The target is an HDOD domain family protein from an endosymbiont of Riftia pachyptila.

Target sequence: MIEVGMKKHILFVDDEPNVLAGLRRSLRTQRAEWQMAFCDGARDALELIDQTHFDAVVTDMRMPGMDGGELLNRLAEKHPDTVRIVLSGHSDQETIMRSVGPAHQYLNKPCEVDVLKRVLARAFSCVSCWAVKRSSR

Starting minibinder: SEEDEGLSPIEIVSGILLDAQIGVIDPKNLSEEDIEKLAKNFKKMSFKLYLAFRKELKKILPENFDEVIKKLPPERQ

Predicted structure:
Amino acid sequence: MIEVGMKKHILFVDDEPNVLAGLRRSLRTQRAEWQMAFCDGARDALELIDQTHFDAVVTDMRMPGMDGGELLNRLAEKHPDTVRIVLSGHSDQETIMRSVGPAHQYLNKPCEVDVLKRVLARAFSCVSCWAVKRSSR
Amino acid sequence: SEEDEGLSPIEIVSGILLDAQIGVIDPKNLSEEDIEKLAKNFKKMSFKLYLAFRKELKKILPENFDEVIKKLPPERQ
Repeated sequence: MIEVGMKKHILFVDDEPNVLAGLRRSLRTQRAEWQMAFCDGARDALELIDQTHFDAVVTDMRMPGMDGGELLNRLAEKHPDTVRIVLSGHSDQETIMRSVGPAHQYLNKPCEVDVLKRVLARAFSCVSCWAVKRSSR
Repeated sequence: SEEDEGLSPIEIVSGILLDAQIGVIDPKNLSEEDIEKLAKNFKKMSFKLYLAFRKELKKILPENFDEVIKKLPPERQ
């Protein structure tokens, strides 16, 4: 169900153009419900996050310059209510350990589109309202 | 097979923790199924990674923390 005037805003960050193009194609049916931005690096992502509210950020872990762990650390400090999801191409234990606190959810690459859709849809269902839902049951 | 077939321990554990944080799961009353999933997947993690996620478990699900930990081998308690 789509609620009028309530589109969730998602930023996807990955330095590989083919990954971003694949995500854009795989998620095109969600454009009625989601506003989606695609960014090819952590520095540009931080600039967008400073200019625009995002409900979720989905980032690759390994990127040239600033990696996804550093991006998520900064996001957790400045925008703690933004949902933070990592897509990792390989299990990299040390990289994952750097982001355990700042990241909310870890997903492997390639990630099935249905898994990503379910995770994002669940993340948007009541993150900011869980205390209110709890009191009104 | 289980609904989480093909998912790594990290994906399963972080998914349950996210669900608790966003209200899909009641953080004060975890189901026995979710408690068993957490314990099963904590057993599969390397010890360093388990310790990192154990800290997150205590922060996010403090009322169910002991129930999960009790199901682990002694060296992980």

All structures here are computed, and every effect on binding is a prediction drawn from the modelled interface, not a measurement.

Trial 1 makes E11→K + I22→L + K28→Y + A52→K in the starting binder, and predicted affinity falls. E11, in the first helix, hydrogen-bonds to the side chain and backbone of target N108, and lysine loses these bonds. L22 trades target R122 for C126, Y28 only grazes target W130, K52 adds target M97, and the binder shifts. Losing N108 is a plausible cost, though no substitution is isolated.

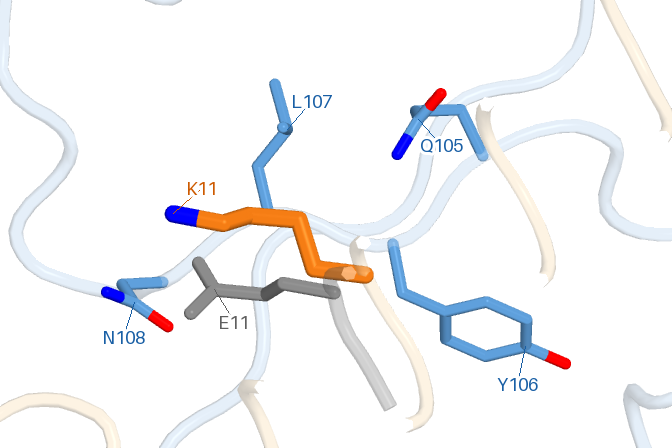
E11→K beside target Q105 to N108, with the old side chain gray, the new one orange and target residues blue. The close-ups each come from a single predicted structure, whose polar contacts are dashed; a bond that most other predictions lack is treated as absent in the text.

Trial 2, S14→N + Q21→N + K48→L + L49→V, is strongly disfavored by the calculation. In the starting design, S14 hydrogen-bonds to target Q105 and the backbone of Y106, while K48 in the third helix rests against target M97. Q21 and L49 make only faint contact. The variant cannot be placed reliably on the target, so its contacts offer no explanation.

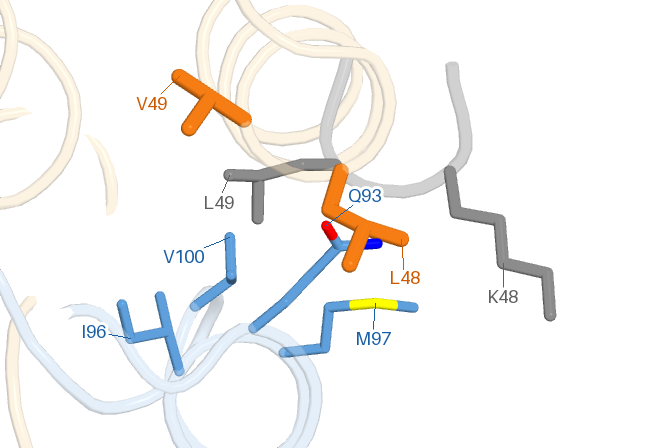
K48→L + L49→V near target Q93, I96, M97 and V100, with the variant laid onto the earlier pose.

Trial 3 is E3→F, and predicted affinity rises. The glutamate, in the N-terminal loop, has no stable partner, whereas phenylalanine lies against target V115 and R118. The ring probably helps by covering the valine and the hydrocarbon part of the arginine, extending the interface. This becomes the best design so far.

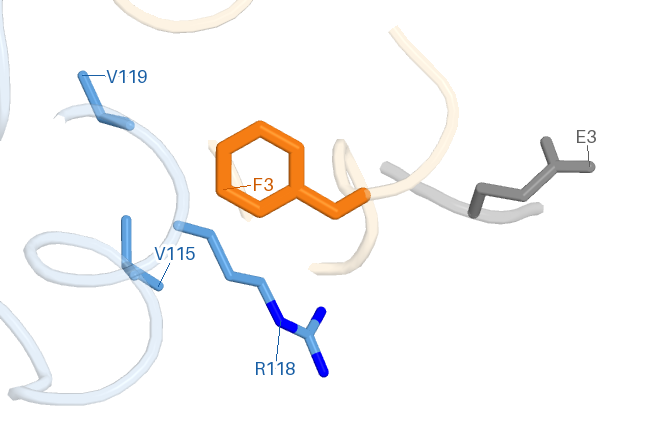
E3→F near target V115, R118 and V119, with the old binder laid onto the new pose.

With G15→Q in trial 4, predicted affinity falls. The first-helix glycine just brushes target Q105, while glutamine presses against it and forms hydrogen bonds. The added contacts do not explain the loss, although a helix lying this close to the target may accommodate a long side chain poorly. G15 stays.

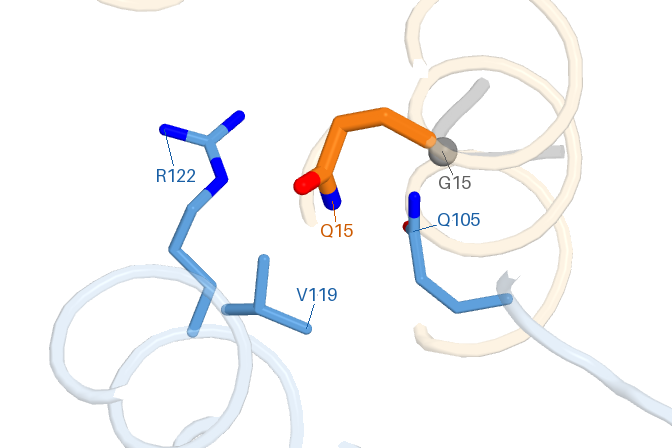
G15→Q near target Q105, V119 and R122.

Trial 5 tries I22→Y, and predicted affinity falls sharply. Isoleucine, late in the first helix, touches target A123. Tyrosine instead contacts target H104 and W130 and hydrogen-bonds to R84 and the backbone of G101. The binder moves, breaking the bonds from E11 to the side chain of target N108 and from S14 to that of target Q105. The large ring seems to gain its partners at the expense of the central polar network, and I22 is retained.

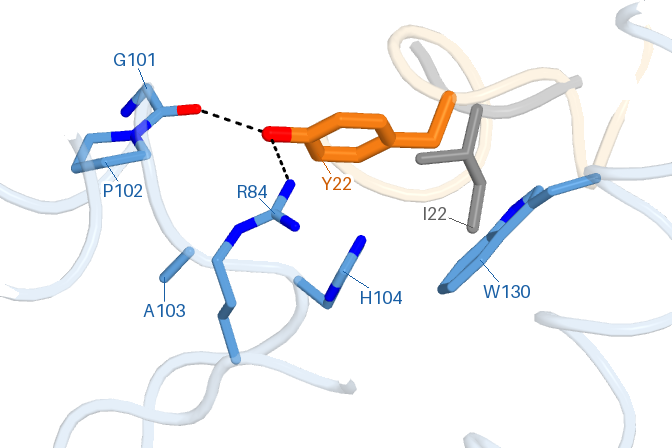
I22→Y among target R84, G101, H104 and W130, with the old binder laid onto the new pose.

In trial 6, I10→E leaves predicted affinity about level. The first-helix isoleucine touches target Y106, and glutamate touches target I96 instead. Binder E11 gains contact with Y106 as binder F53 loses it. These exchanges may cancel out, and the best design so far is unchanged.

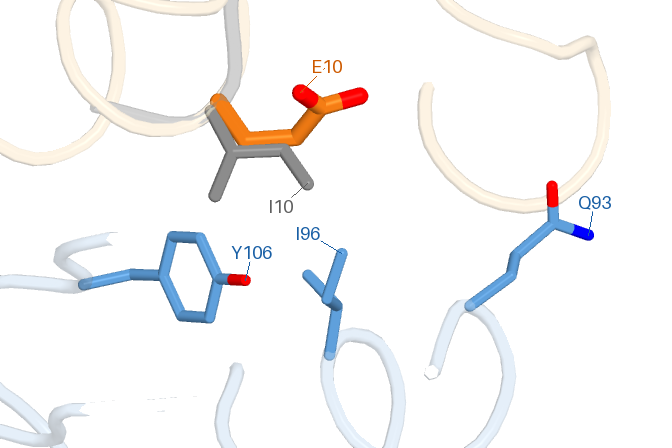
I10→E near target Q93, I96 and Y106.

Trial 7 combines I10→E + L18→F + P27→S + E56→K, and the calculation favors it. Leucine 18, in the first helix, reaches only target H104, while phenylalanine also reaches V83, V119 and A123, a hydrophobic patch suited to a broad ring. In the third helix, K56 keeps glutamate's contact with target V100 and adds hydrogen bonds to the backbone of V100 and A103. Lysine can donate to backbone carbonyls, which glutamate ordinarily cannot. Position 27 remains away from the target, and I10→E alone was neutral, so F18 and K56 are the likeliest contributors, though neither is isolated. All four substitutions carry forward.

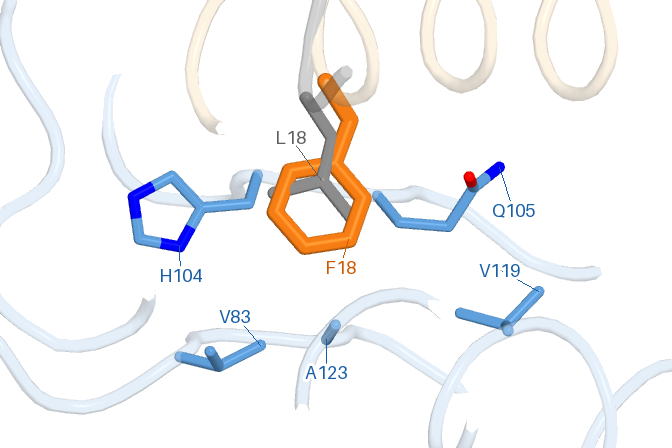
L18→F among target V83, H104, Q105, V119 and A123.

Trial 8 puts G15→Q into this new background, and predicted affinity falls. Glutamine only skims target Q105, as glycine does, and binder V24 picks up target C126. The contacts show no clear cause, and glycine is kept.

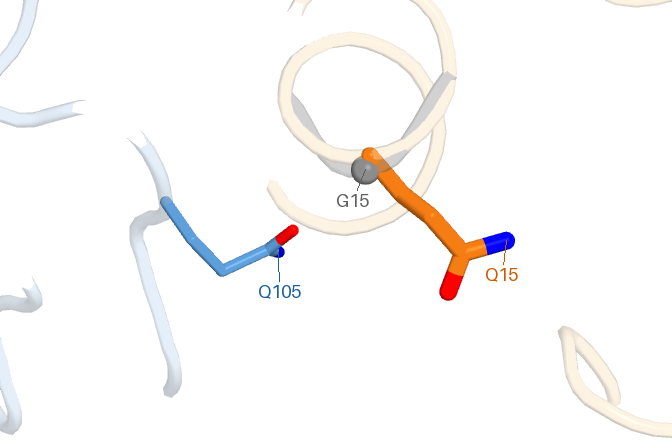
G15→Q beside target Q105.

For E10→I + S14→M + Q21→W + L49→Y in trial 9, predicted affinity falls steeply. Methionine spreads along target A103 to Y106 but lacks the hydroxyl with which S14 bonds to Q105 and the Y106 backbone. The other three positions keep the same partners. The binder shifts, and its S8 and S46 lose hydrogen bonds to target N108 and Q93, respectively. Added bulk apparently fails to make up for the lost polar contacts, though the blame cannot be assigned to one substitution.

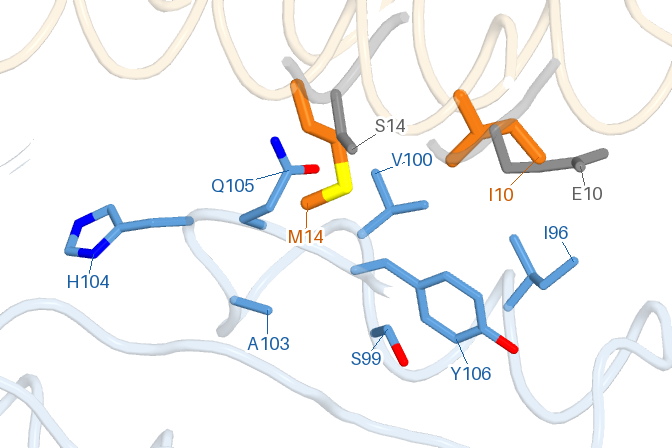
S14→M + E10→I near target I96, V100 and A103 to Y106.

Trial 10 makes D19→S, and predicted affinity rises. The first-helix aspartate forms a salt bridge with target R122. Serine hydrogen-bonds to the same arginine, and binder S14 regains close contact with target Q105. An exposed salt bridge can be worth little once the cost of shedding water is paid, and the smaller, neutral residue may let the helix sit better. This is now the best design so far.

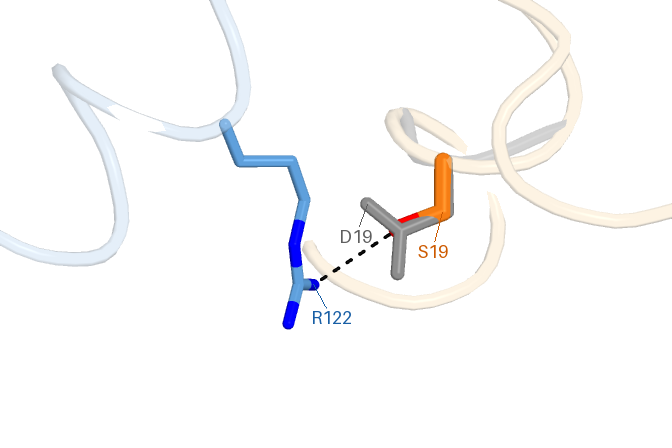
D19→S beside target R122.

Trial 11, S19→D + S27→P + A52→H + K56→E, is heavily disfavored by the calculation. Three of these substitutions restore starting residues. The salt bridge to target R122 returns, binder S14 fits less closely against target Q105, and E56 gives up lysine's bonds to the backbone of target V100 and A103. H52 touches target M97 and V100 just as alanine does. The result is consistent with S19 and K56 being useful, although a cost from histidine cannot be excluded.

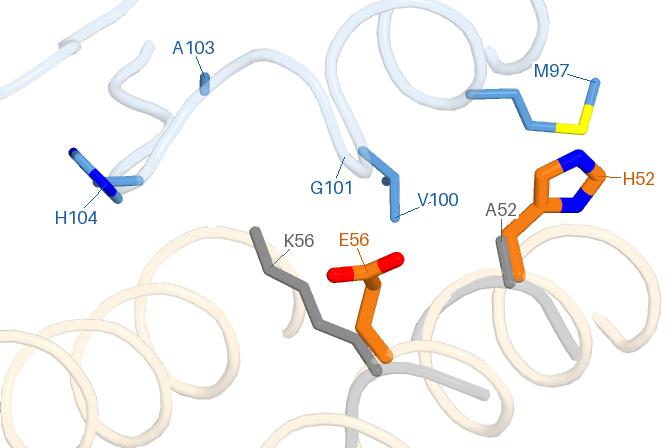
K56→E + A52→H near target M97, V100, G101, A103 and H104.

Trial 12 changes only E11→Q, and predicted affinity falls a long way. Glutamine bonds to the backbone of target Y106 but loses L107 and all contact with N108, while binder S14 loses its bonds to target Q105 and Y106. The amide is similar in size to the carboxylate, but replaces an accepting oxygen with a donor and removes the charge. Since lysine also lost N108, the carboxylate appears to be what holds this network together. E11 stays.

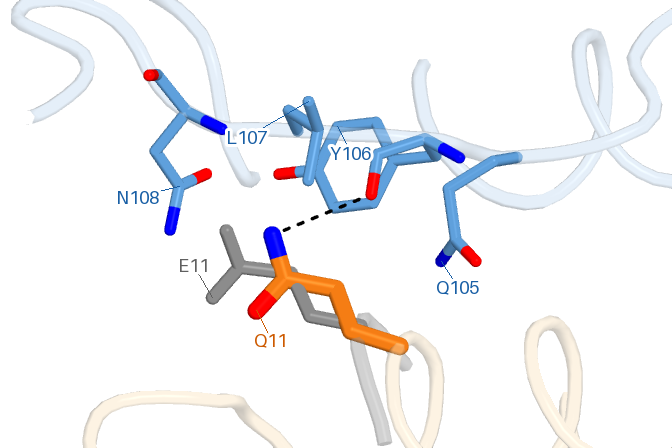
E11→Q beside target Q105, Y106, L107 and N108.

In trial 13, G15→Q is made alongside S19 and is disfavored by the calculation. Glycine lightly touches target Q105 and R122. Glutamine leans on Q105, and binder S14 loses its close fit there. Glutamine has now fared worse in three backgrounds with differing contacts, which suggests that the position is better left without a long side chain.

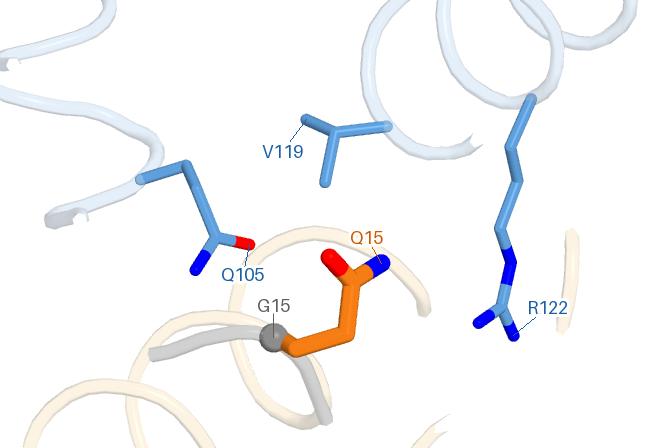
G15→Q with target Q105, V119 and R122.

Trial 14 introduces V24→K, and a large fall in predicted affinity follows. Valine, in the loop after the first helix, sits against target R122, while lysine finds no lasting partner. The binder shifts, separating its F3 from target R118 and its A52 from target M97. Swapping a compact nonpolar group for a positive charge beside arginine plausibly causes repulsion. V24 is kept.

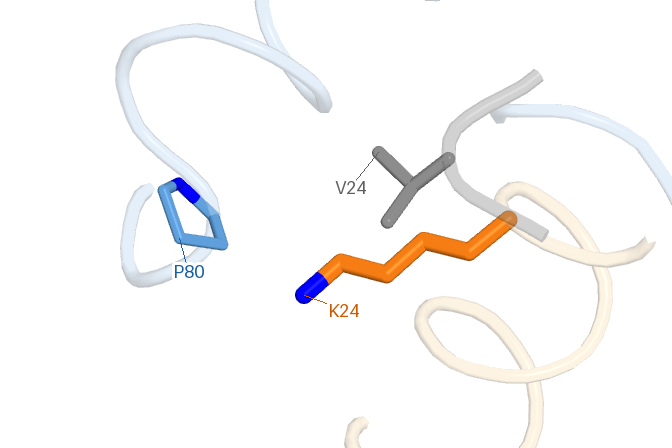
V24→K with target P80, the old binder laid onto the new pose.

With I22→V in trial 15, predicted affinity is essentially unchanged. Isoleucine lies against target R122 in this design, and the shorter valine only grazes target C126. That arginine contact seems dispensable, so the position tolerates trimming better than it did tyrosine. The best design so far keeps I22.

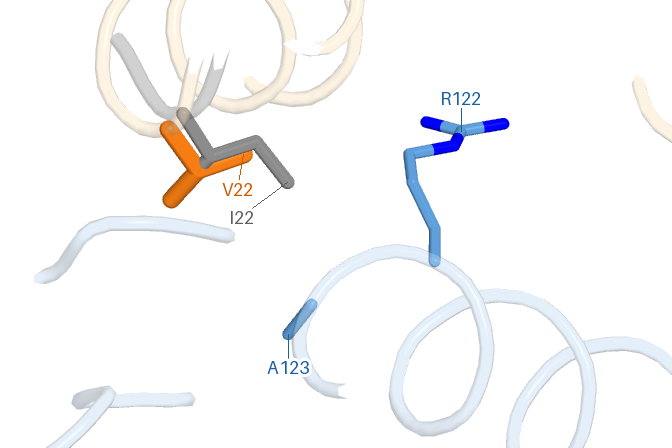
I22→V near target R122 and A123.

Trial 16, F47→Y, makes little difference to predicted affinity. Neither ring at this third-helix position has a steady contact with the target, so the added hydroxyl has no evident partner there. The substitution is not adopted.

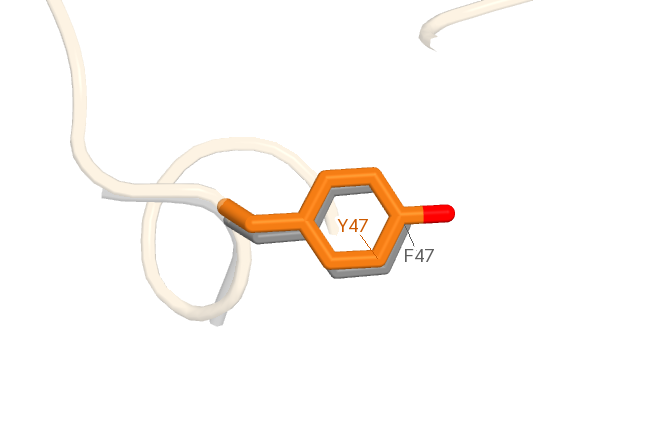
F47→Y, with no target residue close enough to be drawn.

The best design overall comes from trial 10 and carries E3→F + I10→E + L18→F + D19→S + P27→S + E56→K. Its interface is modelled with confidence, and its predicted affinity is far above that of the start.

Final sequence: SEFDEGLSPEEIVSGILFSAQIGVIDSKNLSEEDIEKLAKNFKKMSFKLYLAFRKKLKKILPENFDEVIKKLPPERQ

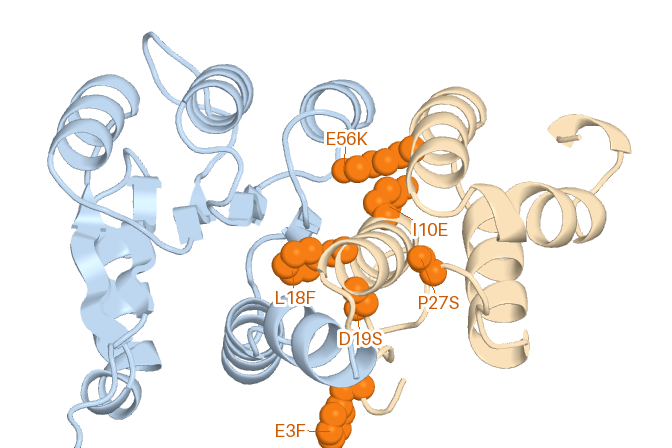
The final complex, with the target pale blue, the binder pale orange and side chains that differ from the start as orange spheres.

The predictions favor a binder whose first helix hydrogen-bonds along the target strand from Q105 to N108. Glutamate at binder position 11 has the clearest support, with serine at 14 and glycine at 15 beside it. Around this center, they favor phenylalanine at 3 against target R118, and a small polar serine at 19 and nonpolar valine at 24 against target R122. Phenylalanine at 18 over target V83, H104 and A123, and lysine at 56 donating to the backbone of target V100 and A103, belong to the best design but were favored only as part of a group. Binder L49, A52 and F53 cover the hydrophobic face formed by target I96, M97 and V100, though none was tested alone.

Binder positions 10 and 47 tolerate the substitutions tried, and 22 accepts isoleucine or valine. The predictions argue against removing the carboxylate at 11, or placing glutamine at 15, tyrosine at 22 or lysine at 24. They also caution against new contacts that displace the binder from its hydrogen bonds to the target strand.